# Improving a Nanobody Against a Bacterial Transcriptional Regulator, One Substitution at a Time

The target is a bacterial helix-turn-helix transcriptional regulator. Everything here, structures and outcomes alike, comes from computation; no binding has been measured in a laboratory.

Target sequence: MRYEIGPRLRHFRRLRGMSQKELAARIGVSSGRVSNWEQGINRPDADVLAALCRALCVSADELLDVRLNRDDLSEEERQLIARYRSRPSMQPAVRILLGMGRPEDGADAPAGRVRAADGADGP

Starting binder, a nanobody numbered sequentially along its chain: QVQLVESGGGSVQAGGSLRLSCAASGSISDIYYMGWYRQAPGKQRELVAAITSDGRTIYADFVKGRFTISRDNAKNTVYLQMNSLKPEDTAVYYCKALAESEDNPDEDISYWGQGTQVTVSS

Folding the sequences together gives this model.
Amino acid sequence: MRYEIGPRLRHFRRLRGMSQKELAARIGVSSGRVSNWEQGINRPDADVLAALCRALCVSADELLDVRLNRDDLSEEERQLIARYRSRPSMQPAVRILLGMGRPEDGADAPAGRVRAADGADGP
Amino acid sequence: QVQLVESGGGSVQAGGSLRLSCAASGSISDIYYMGWYRQAPGKQRELVAAITSDGRTIYADFVKGRFTISRDNAKNTVYLQMNSLKPEDTAVYYCKALAESEDNPDEDISYWGQGTQVTVSS
Repeated sequence: MRYEIGPRLRHFRRLRGMSQKELAARIGVSSGRVSNWEQGINRPDADVLAALCRALCVSADELLDVRLNRDDLSEEERQLIARYRSRPSMQPAVRILLGMGRPEDGADAPAGRVRAADGADGP
Repeated sequence: QVQLVESGGGSVQAGGSLRLSCAASGSISDIYYMGWYRQAPGKQRELVAAITSDGRTIYADFVKGRFTISRDNAKNTVYLQMNSLKPEDTAVYYCKALAESEDNPDEDISYWGQGTQVTVSS
């Protein structure tokens, strides 16, 4: 079965409470283009995919439904990481419990989408 | 067409609570999303909380467990219970609904209420 971006685009757009017209306005395209993408008539190009990810507040791997084995986390592991990120005061204690080194100053912090996800516990 | 009527706004002291209501009427069978947005003076309108027809809830980060959205399907009404209110929650709160178009089922229509003022004094 072939991946179709249209249904996933529609899913995330509806989850963010945007009409097709509103999403189109946010990313600077016509609403007809958004409708065509969702129906599978056309597909977004790479530049537009980046704008879609920002407007929908989703990562590209979520939008494209791409999972690589090396980055595949269980739901429990994902929740642990999210809670760790949301509680900076507890991070040193957690690192001690896990036998890890000292916390970094944030120079190597992942591109932080944690803030956007803390209050939006998705499906 | 869909009409949305908000109620429950008002003034409270910091730490207080308010419950907003949004009643939907008209051609409501195709509504799949209802939510609350707010707009403070000089700021852009932002999502506060939303609920889908299948019961999923969405909350903005700044809510941090203080607000709860719920839906009464029999009354076609969504509620926003706002607890532990802060002065920065002062804004006009708008109800929004998304529905599938009856004429073009591949297109969505958004509906907005007129807004209700929430004012939180320090």

## Round 1: Ile58 and Asp106

The starting design is the first reference. Two substitutions arrive together: serine in place of Ile58 in CDR2, and asparagine in place of Asp106 in CDR3. The pair is predicted to improve binding, and the double variant becomes the new reference.

The starting design has no reliable modelled pose, so the old contacts of both residues are unknown. In the new model, Ser58 has no lasting contact with the target. Asn106 sits against it: its backbone hydrogen-bonds to the target's Arg10 and Gln20, and its side chain packs against Gln39. That makes position 106 the more visible contributor, but the two changes were never separated, so neither can be given the credit.

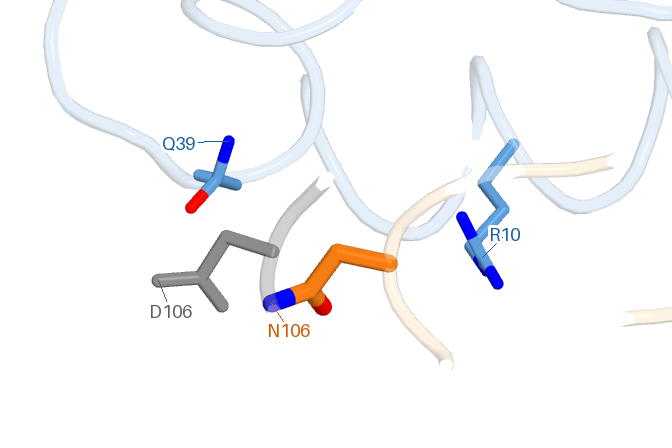
Asparagine in place of Asp106, with the old side chain in gray, the new one in orange, and the target's Arg10 and Gln39 in blue. The close-ups each come from a single predicted structure, whose polar contacts are dashed; the description keeps to bonds found in a majority of the models.

## Round 2: Ser110 to asparagine

This round places asparagine in place of Ser110, near the end of CDR3. The substitution is predicted to impair binding greatly, and the reference stays as it is.

In the reference, Ser110 hydrogen-bonds to the target's Glu22. Asparagine is also polar and could in principle do the same, yet the model finds no dependable pose for the variant. Asparagine is the larger residue, so a likely reason is that this spot has little room to spare.

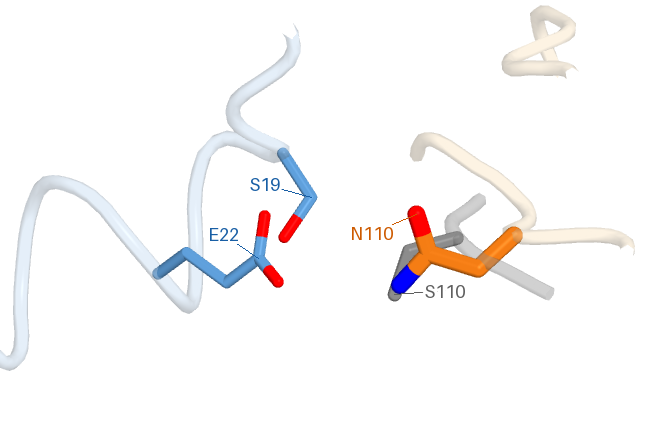
Asparagine in place of Ser110, near the target's Ser19 and Glu22.

## Round 3: Ser110 to tryptophan

The same position now receives tryptophan in place of Ser110. Binding is again predicted to be impaired, and by a large margin; the reference is kept.

The hydrogen bond from Ser110 to the target's Glu22 is what the reference stands to lose. Tryptophan is far bulkier than serine and mostly hydrophobic, which probably suits a tight spot beside a charged glutamate poorly. The variant's own contacts cannot be read, because its pose is not reliable.

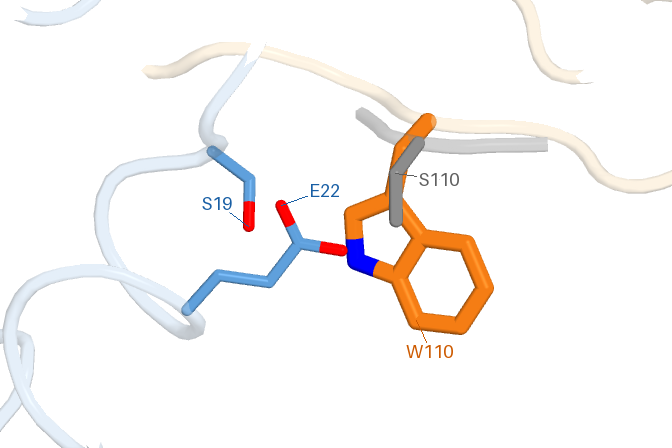
Tryptophan in place of Ser110, near the target's Ser19 and Glu22.

## Round 4: Leu98 to tyrosine

Tyrosine in place of Leu98, in CDR3, is the next substitution. It is predicted to impair binding greatly, so the reference does not change.

Leu98 packs against the target's Gly17, Met18 and Ser19, a loop where a compact hydrophobic side chain has something to rest on. Tyrosine is larger and carries a polar hydroxyl. The extra bulk may not fit against this loop, though with no trustworthy pose for the variant that remains an inference.

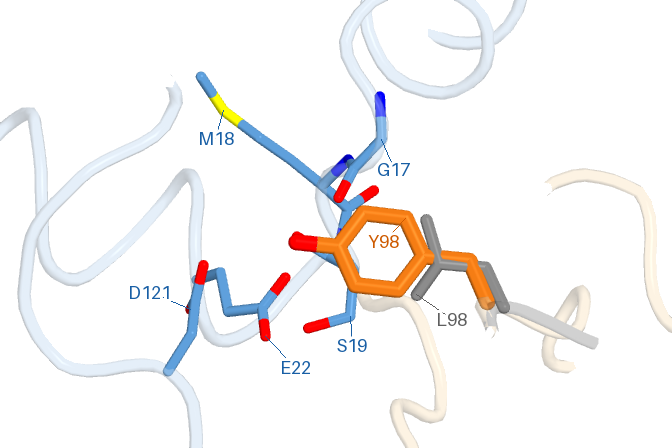
Tyrosine in place of Leu98, around the target's loop residues Gly17, Met18 and Ser19.

## Round 5: Asp108 to tyrosine

Here tyrosine stands in place of Asp108, also in CDR3. The model predicts that this greatly impairs binding, and the reference remains.

Asp108 forms salt bridges with three target arginines, Arg10, Arg13 and Arg14, and also packs against Ser19. Tyrosine has no negative charge to offer them. Losing that charge in the middle of an arginine cluster is the likely reason for the drop, although the variant's pose is too uncertain to show what replaces the salt bridges.

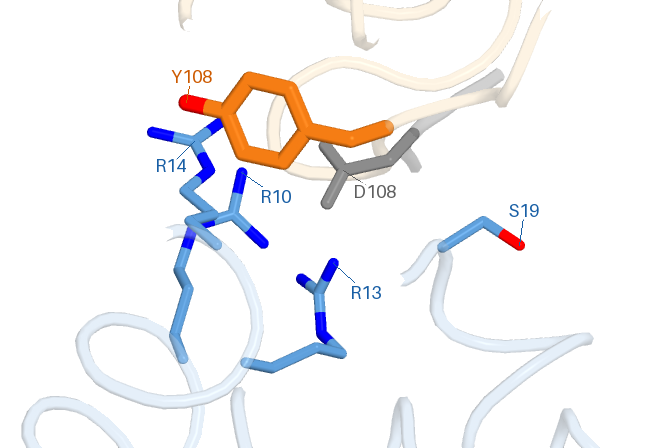
Tyrosine in place of Asp108, among the target's Arg10, Arg13, Arg14 and Ser19.

## Round 6: Tyr33 to aspartate

The substitution is aspartate in place of Tyr33, in CDR1. Binding is predicted to be greatly impaired, and the reference carries on unchanged.

Tyr33 lays its aromatic side chain against the target's Arg16 and Gly17. Aspartate is small and charged. A negative charge near Arg16 might sound attractive, but it evidently does not make up for the change in the model, perhaps because the broad packing surface of the ring is gone. No dependable pose is available to check this.

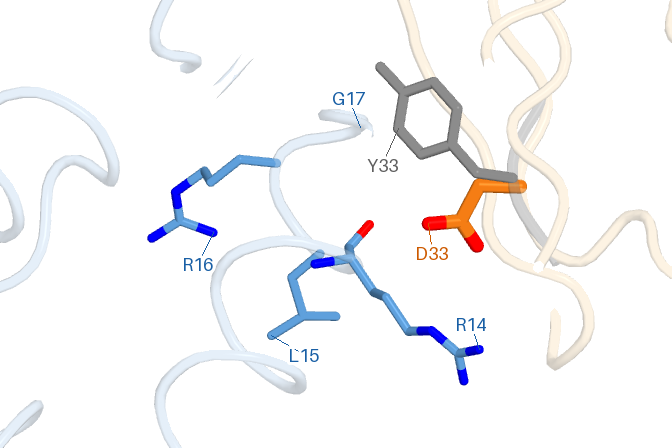
Aspartate in place of Tyr33, near the target's Arg14, Leu15, Arg16 and Gly17.

## Round 7: Leu98 to alanine

Position 98 returns, this time with alanine in place of Leu98. The substitution is predicted to impair binding, and the reference holds.

Leucine's packing against the target's Gly17, Met18 and Ser19 is again at stake. Alanine is still hydrophobic but much smaller, so it probably leaves part of that contact unfilled. The variant's pose is not reliable enough to confirm the gap.

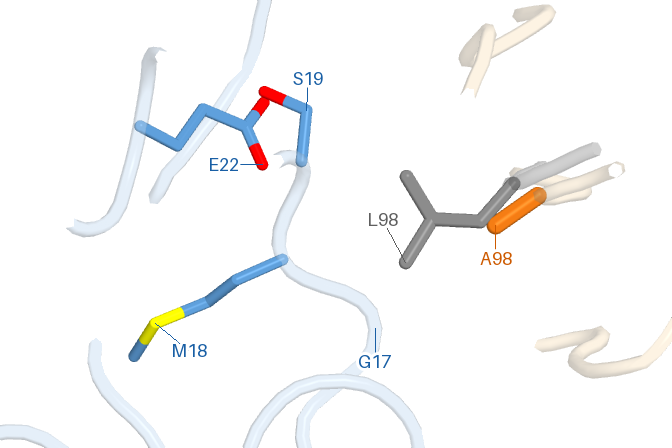
Alanine in place of Leu98, near the target's Gly17, Met18, Ser19 and Glu22.

## Round 8: Lys96 to arginine

Arginine now comes in place of Lys96, at the start of CDR3. This is predicted to impair binding, leaving the reference in place.

The side chain of Lys96 does two jobs: it hydrogen-bonds to the backbone of the target's Gly17 and forms a salt bridge with Glu22. Arginine keeps the positive charge, so charge alone does not account for the result. Its larger, differently shaped head group may be unable to serve both partners at once, but the model gives no firm pose to judge by.

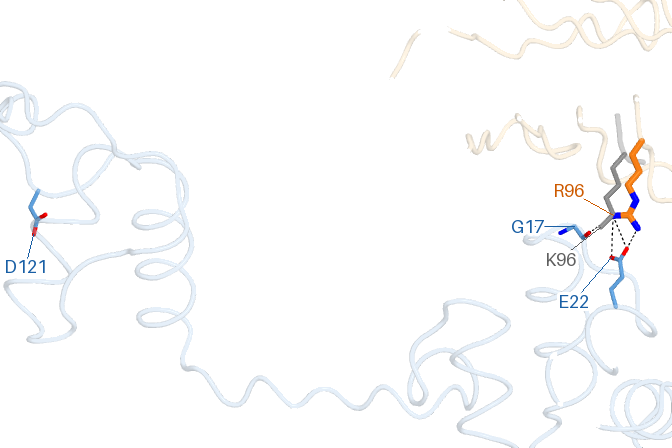
Arginine in place of Lys96, near the target's Gly17 and Glu22.

## Round 9: Thr52 to aspartate

In CDR2, aspartate is placed in place of Thr52. The predicted effect is to impair binding, and the reference is retained.

Thr52 sits at the edge of the interface, making only slight contact with the target's Leu15. Aspartate brings a full negative charge to a hydrophobic neighbor, a plausible reason for the loss. The variant has no well-defined pose, so its new surroundings are unknown.

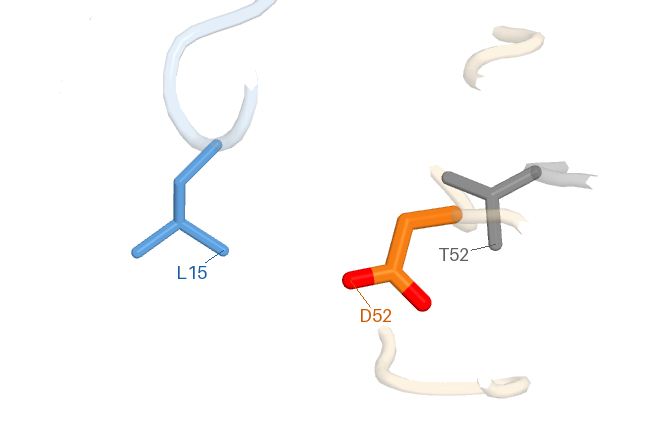
Aspartate in place of Thr52, near the target's Leu15.

## Round 10: Asn106 to histidine

Position 106, now asparagine, receives histidine in place of Asn106. This substitution is predicted to improve binding, and His106 joins the reference.

The listed contacts of the residue itself are the same before and after: backbone hydrogen bonds to the target's Arg10 and Gln20, and packing against Gln39. The binder's pose shifts, however, and the backbone of Asp108 gains a hydrogen bond to Gln20. Histidine's larger, aromatic side chain may fill the space beside Gln39 better than asparagine does.

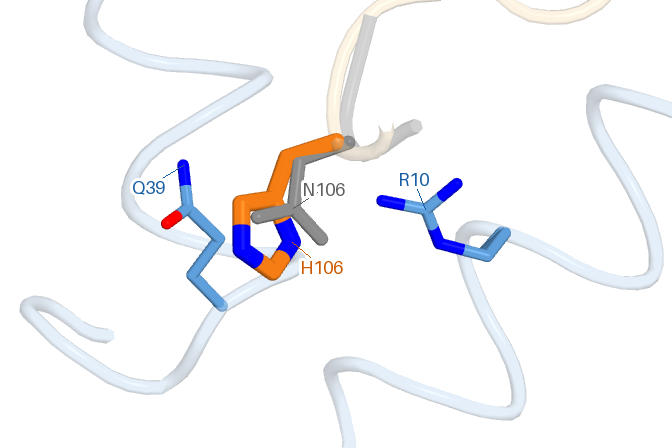
Histidine in place of Asn106, near the target's Arg10 and Gln39.

## Round 11: Tyr33 to phenylalanine

Phenylalanine in place of Tyr33 removes a single hydroxyl group and keeps the ring. Even so, it is predicted to impair binding greatly, and the reference stands.

Phe33 packs against the target's Arg16 and Gly17 just as Tyr33 does, and Asp108 even gains packing against Ser19. The contacts therefore do not explain the size of the loss.

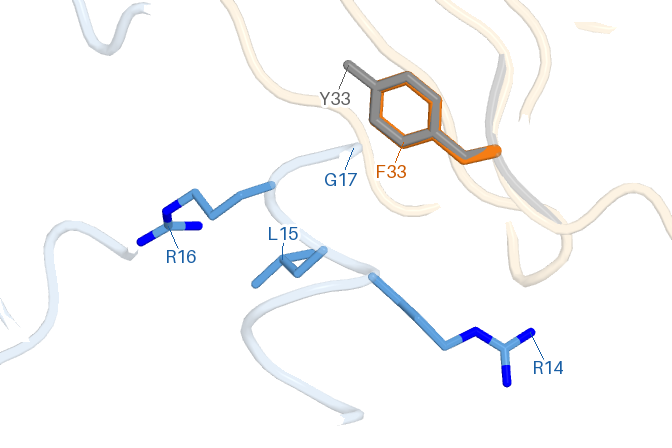
Phenylalanine in place of Tyr33, near the target's Arg14, Leu15, Arg16 and Gly17.

## Round 12: Glu102 to arginine

This round puts arginine in place of Glu102, in CDR3. It is predicted to impair binding, so the reference is not replaced.

Neither Glu102 nor Arg102 holds a lasting contact with the target. The substitution reverses the residue's charge, but nothing in the modelled contacts shows how that reaches the interface, and the result is best left unexplained.

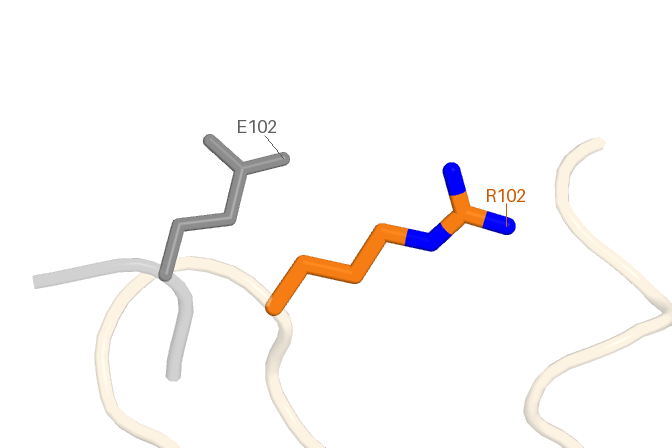
Arginine in place of Glu102, with no target residue close enough to be drawn.

## Round 13: Glu107 to serine

Serine in place of Glu107 changes the residue between His106 and Asp108. Binding is predicted to be impaired, and the reference keeps its glutamate.

Position 107 itself touches the target's Gln20 only lightly, before and after. The differences lie in its neighbors. Glu100 no longer packs against Arg14, and Asp108 loses its salt bridge with Arg14 and its backbone hydrogen bond to Gln20. In return, Asp108 packs against Ser19 and its side chain hydrogen-bonds to the backbone of Gln20. The weaker hold on Arg14 is a likely reason for the result.

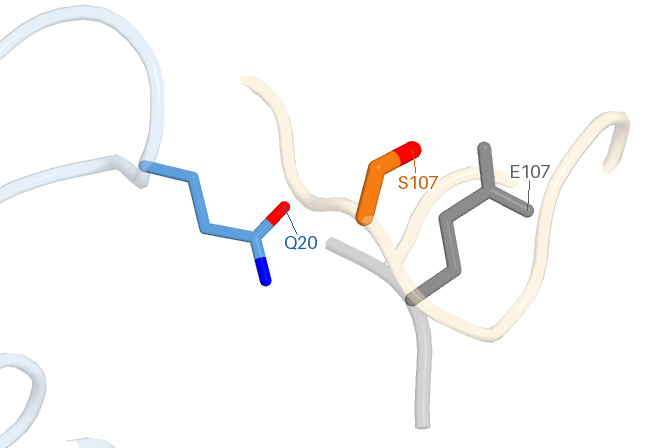
Serine in place of Glu107, near the target's Gln20.

## Round 14: His106 to threonine

Threonine is tried in place of His106. The model predicts greatly impaired binding, and His106 stays in the reference.

Thr106 keeps the backbone hydrogen bonds to the target's Arg10 and Gln20 and still packs against Gln39. Next to it, though, Asp108 loses its salt bridge with Arg14 and its backbone hydrogen bond to Gln20, gaining only packing against Ser19. The smaller, non-aromatic threonine may support this part of the loop less well.

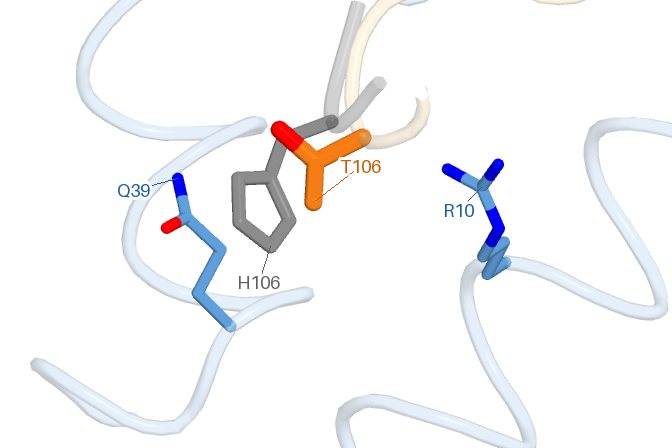
Threonine in place of His106, near the target's Arg10 and Gln39.

## Round 15: Tyr32 to asparagine

In CDR1, asparagine takes its turn in place of Tyr32. It is predicted to improve binding, and the variant becomes the reference.

Both residues pack against the target's Arg14. Around them, Tyr33 gains packing against Leu15 and Leu98 gains packing against Arg14, while Glu100 gives up its own packing there. Asparagine is smaller than tyrosine, which may let these neighbors settle closer to the target.

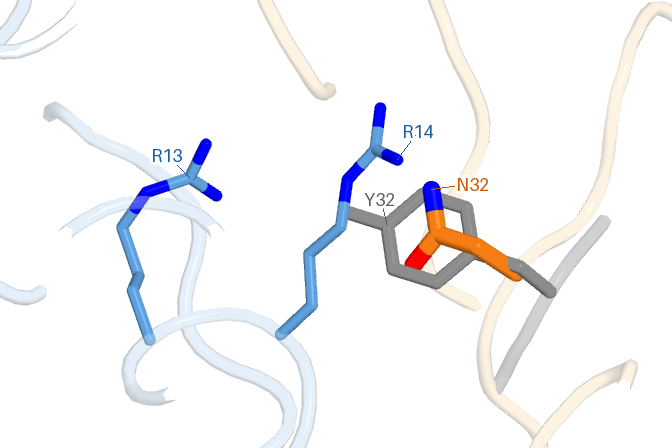
Asparagine in place of Tyr32, near the target's Arg13 and Arg14.

## Round 16: Tyr33 and Glu102

Two substitutions seen singly before now come together: phenylalanine in place of Tyr33 and arginine in place of Glu102. The pair is predicted to leave binding about the same, so the reference is not replaced.

Phe33 packs against the target's Leu15, Arg16 and Gly17, as Tyr33 does, and position 102 still has no lasting contact. Each change was predicted to be harmful alone, but in a reference that still had Tyr32. The contacts do not show why the pair is tolerated here.

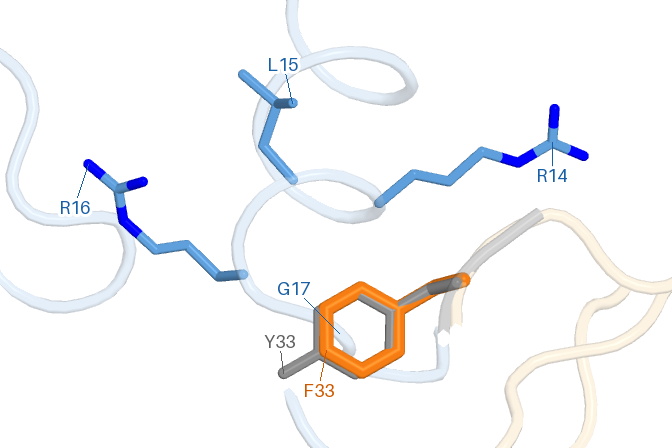
Phenylalanine in place of Tyr33, near the target's Arg14, Leu15, Arg16 and Gly17.

## The best design

The best design overall is the one from Round 15. It differs from the start by Asn32, Ser58 and His106, and its binding is predicted to be far better, with moderate confidence in the modelled interface.

Final sequence: QVQLVESGGGSVQAGGSLRLSCAASGSISDINYMGWYRQAPGKQRELVAAITSDGRTSYADFVKGRFTISRDNAKNTVYLQMNSLKPEDTAVYYCKALAESEDNPHEDISYWGQGTQVTVSS

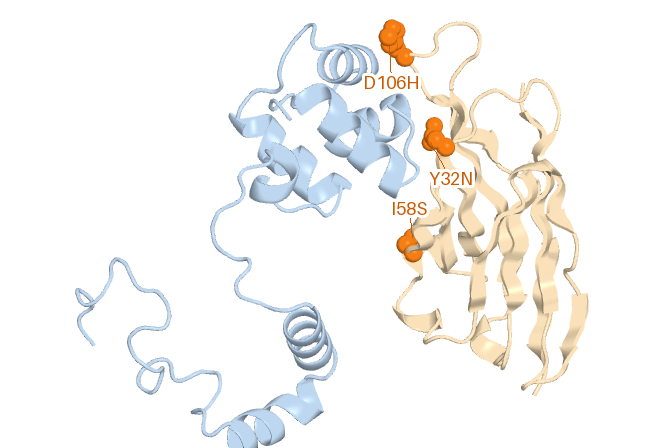
The whole final complex, with the target in pale blue, the binder in pale orange, and the side chains that differ from the start as orange spheres.

## What this target wants from a binder

The target presents an arginine-rich helix, the short loop Gly17 to Ser19, and then Gln20 and Glu22. Against the arginines, the predictions favor negative charge: Asp108 bridges Arg10, Arg13 and Arg14, and Glu100, never varied, bridges Arg14. Against the loop, they favor a mid-sized hydrophobic residue at 98, since both the larger tyrosine and the smaller alanine fare worse. Near Glu22, they favor lysine at 96, not arginine, and a small polar serine at 110.

At 33, an aromatic ring looks safer than aspartate; whether its hydroxyl matters seems to depend on the rest of the design. At 106, histidine is preferred to asparagine and threonine, and at 32 asparagine is preferred to tyrosine. The value of Ser58 is unresolved, because it arrived together with a change at 106.

The predictions advise against bulk at 110, loss of charge at 108, and an added negative charge at 52. Residues with little or no contact also deserve care: replacing Glu107 is predicted to do harm, as is replacing Glu102 alone, though the latter was tolerated alongside Phe33 in the later reference.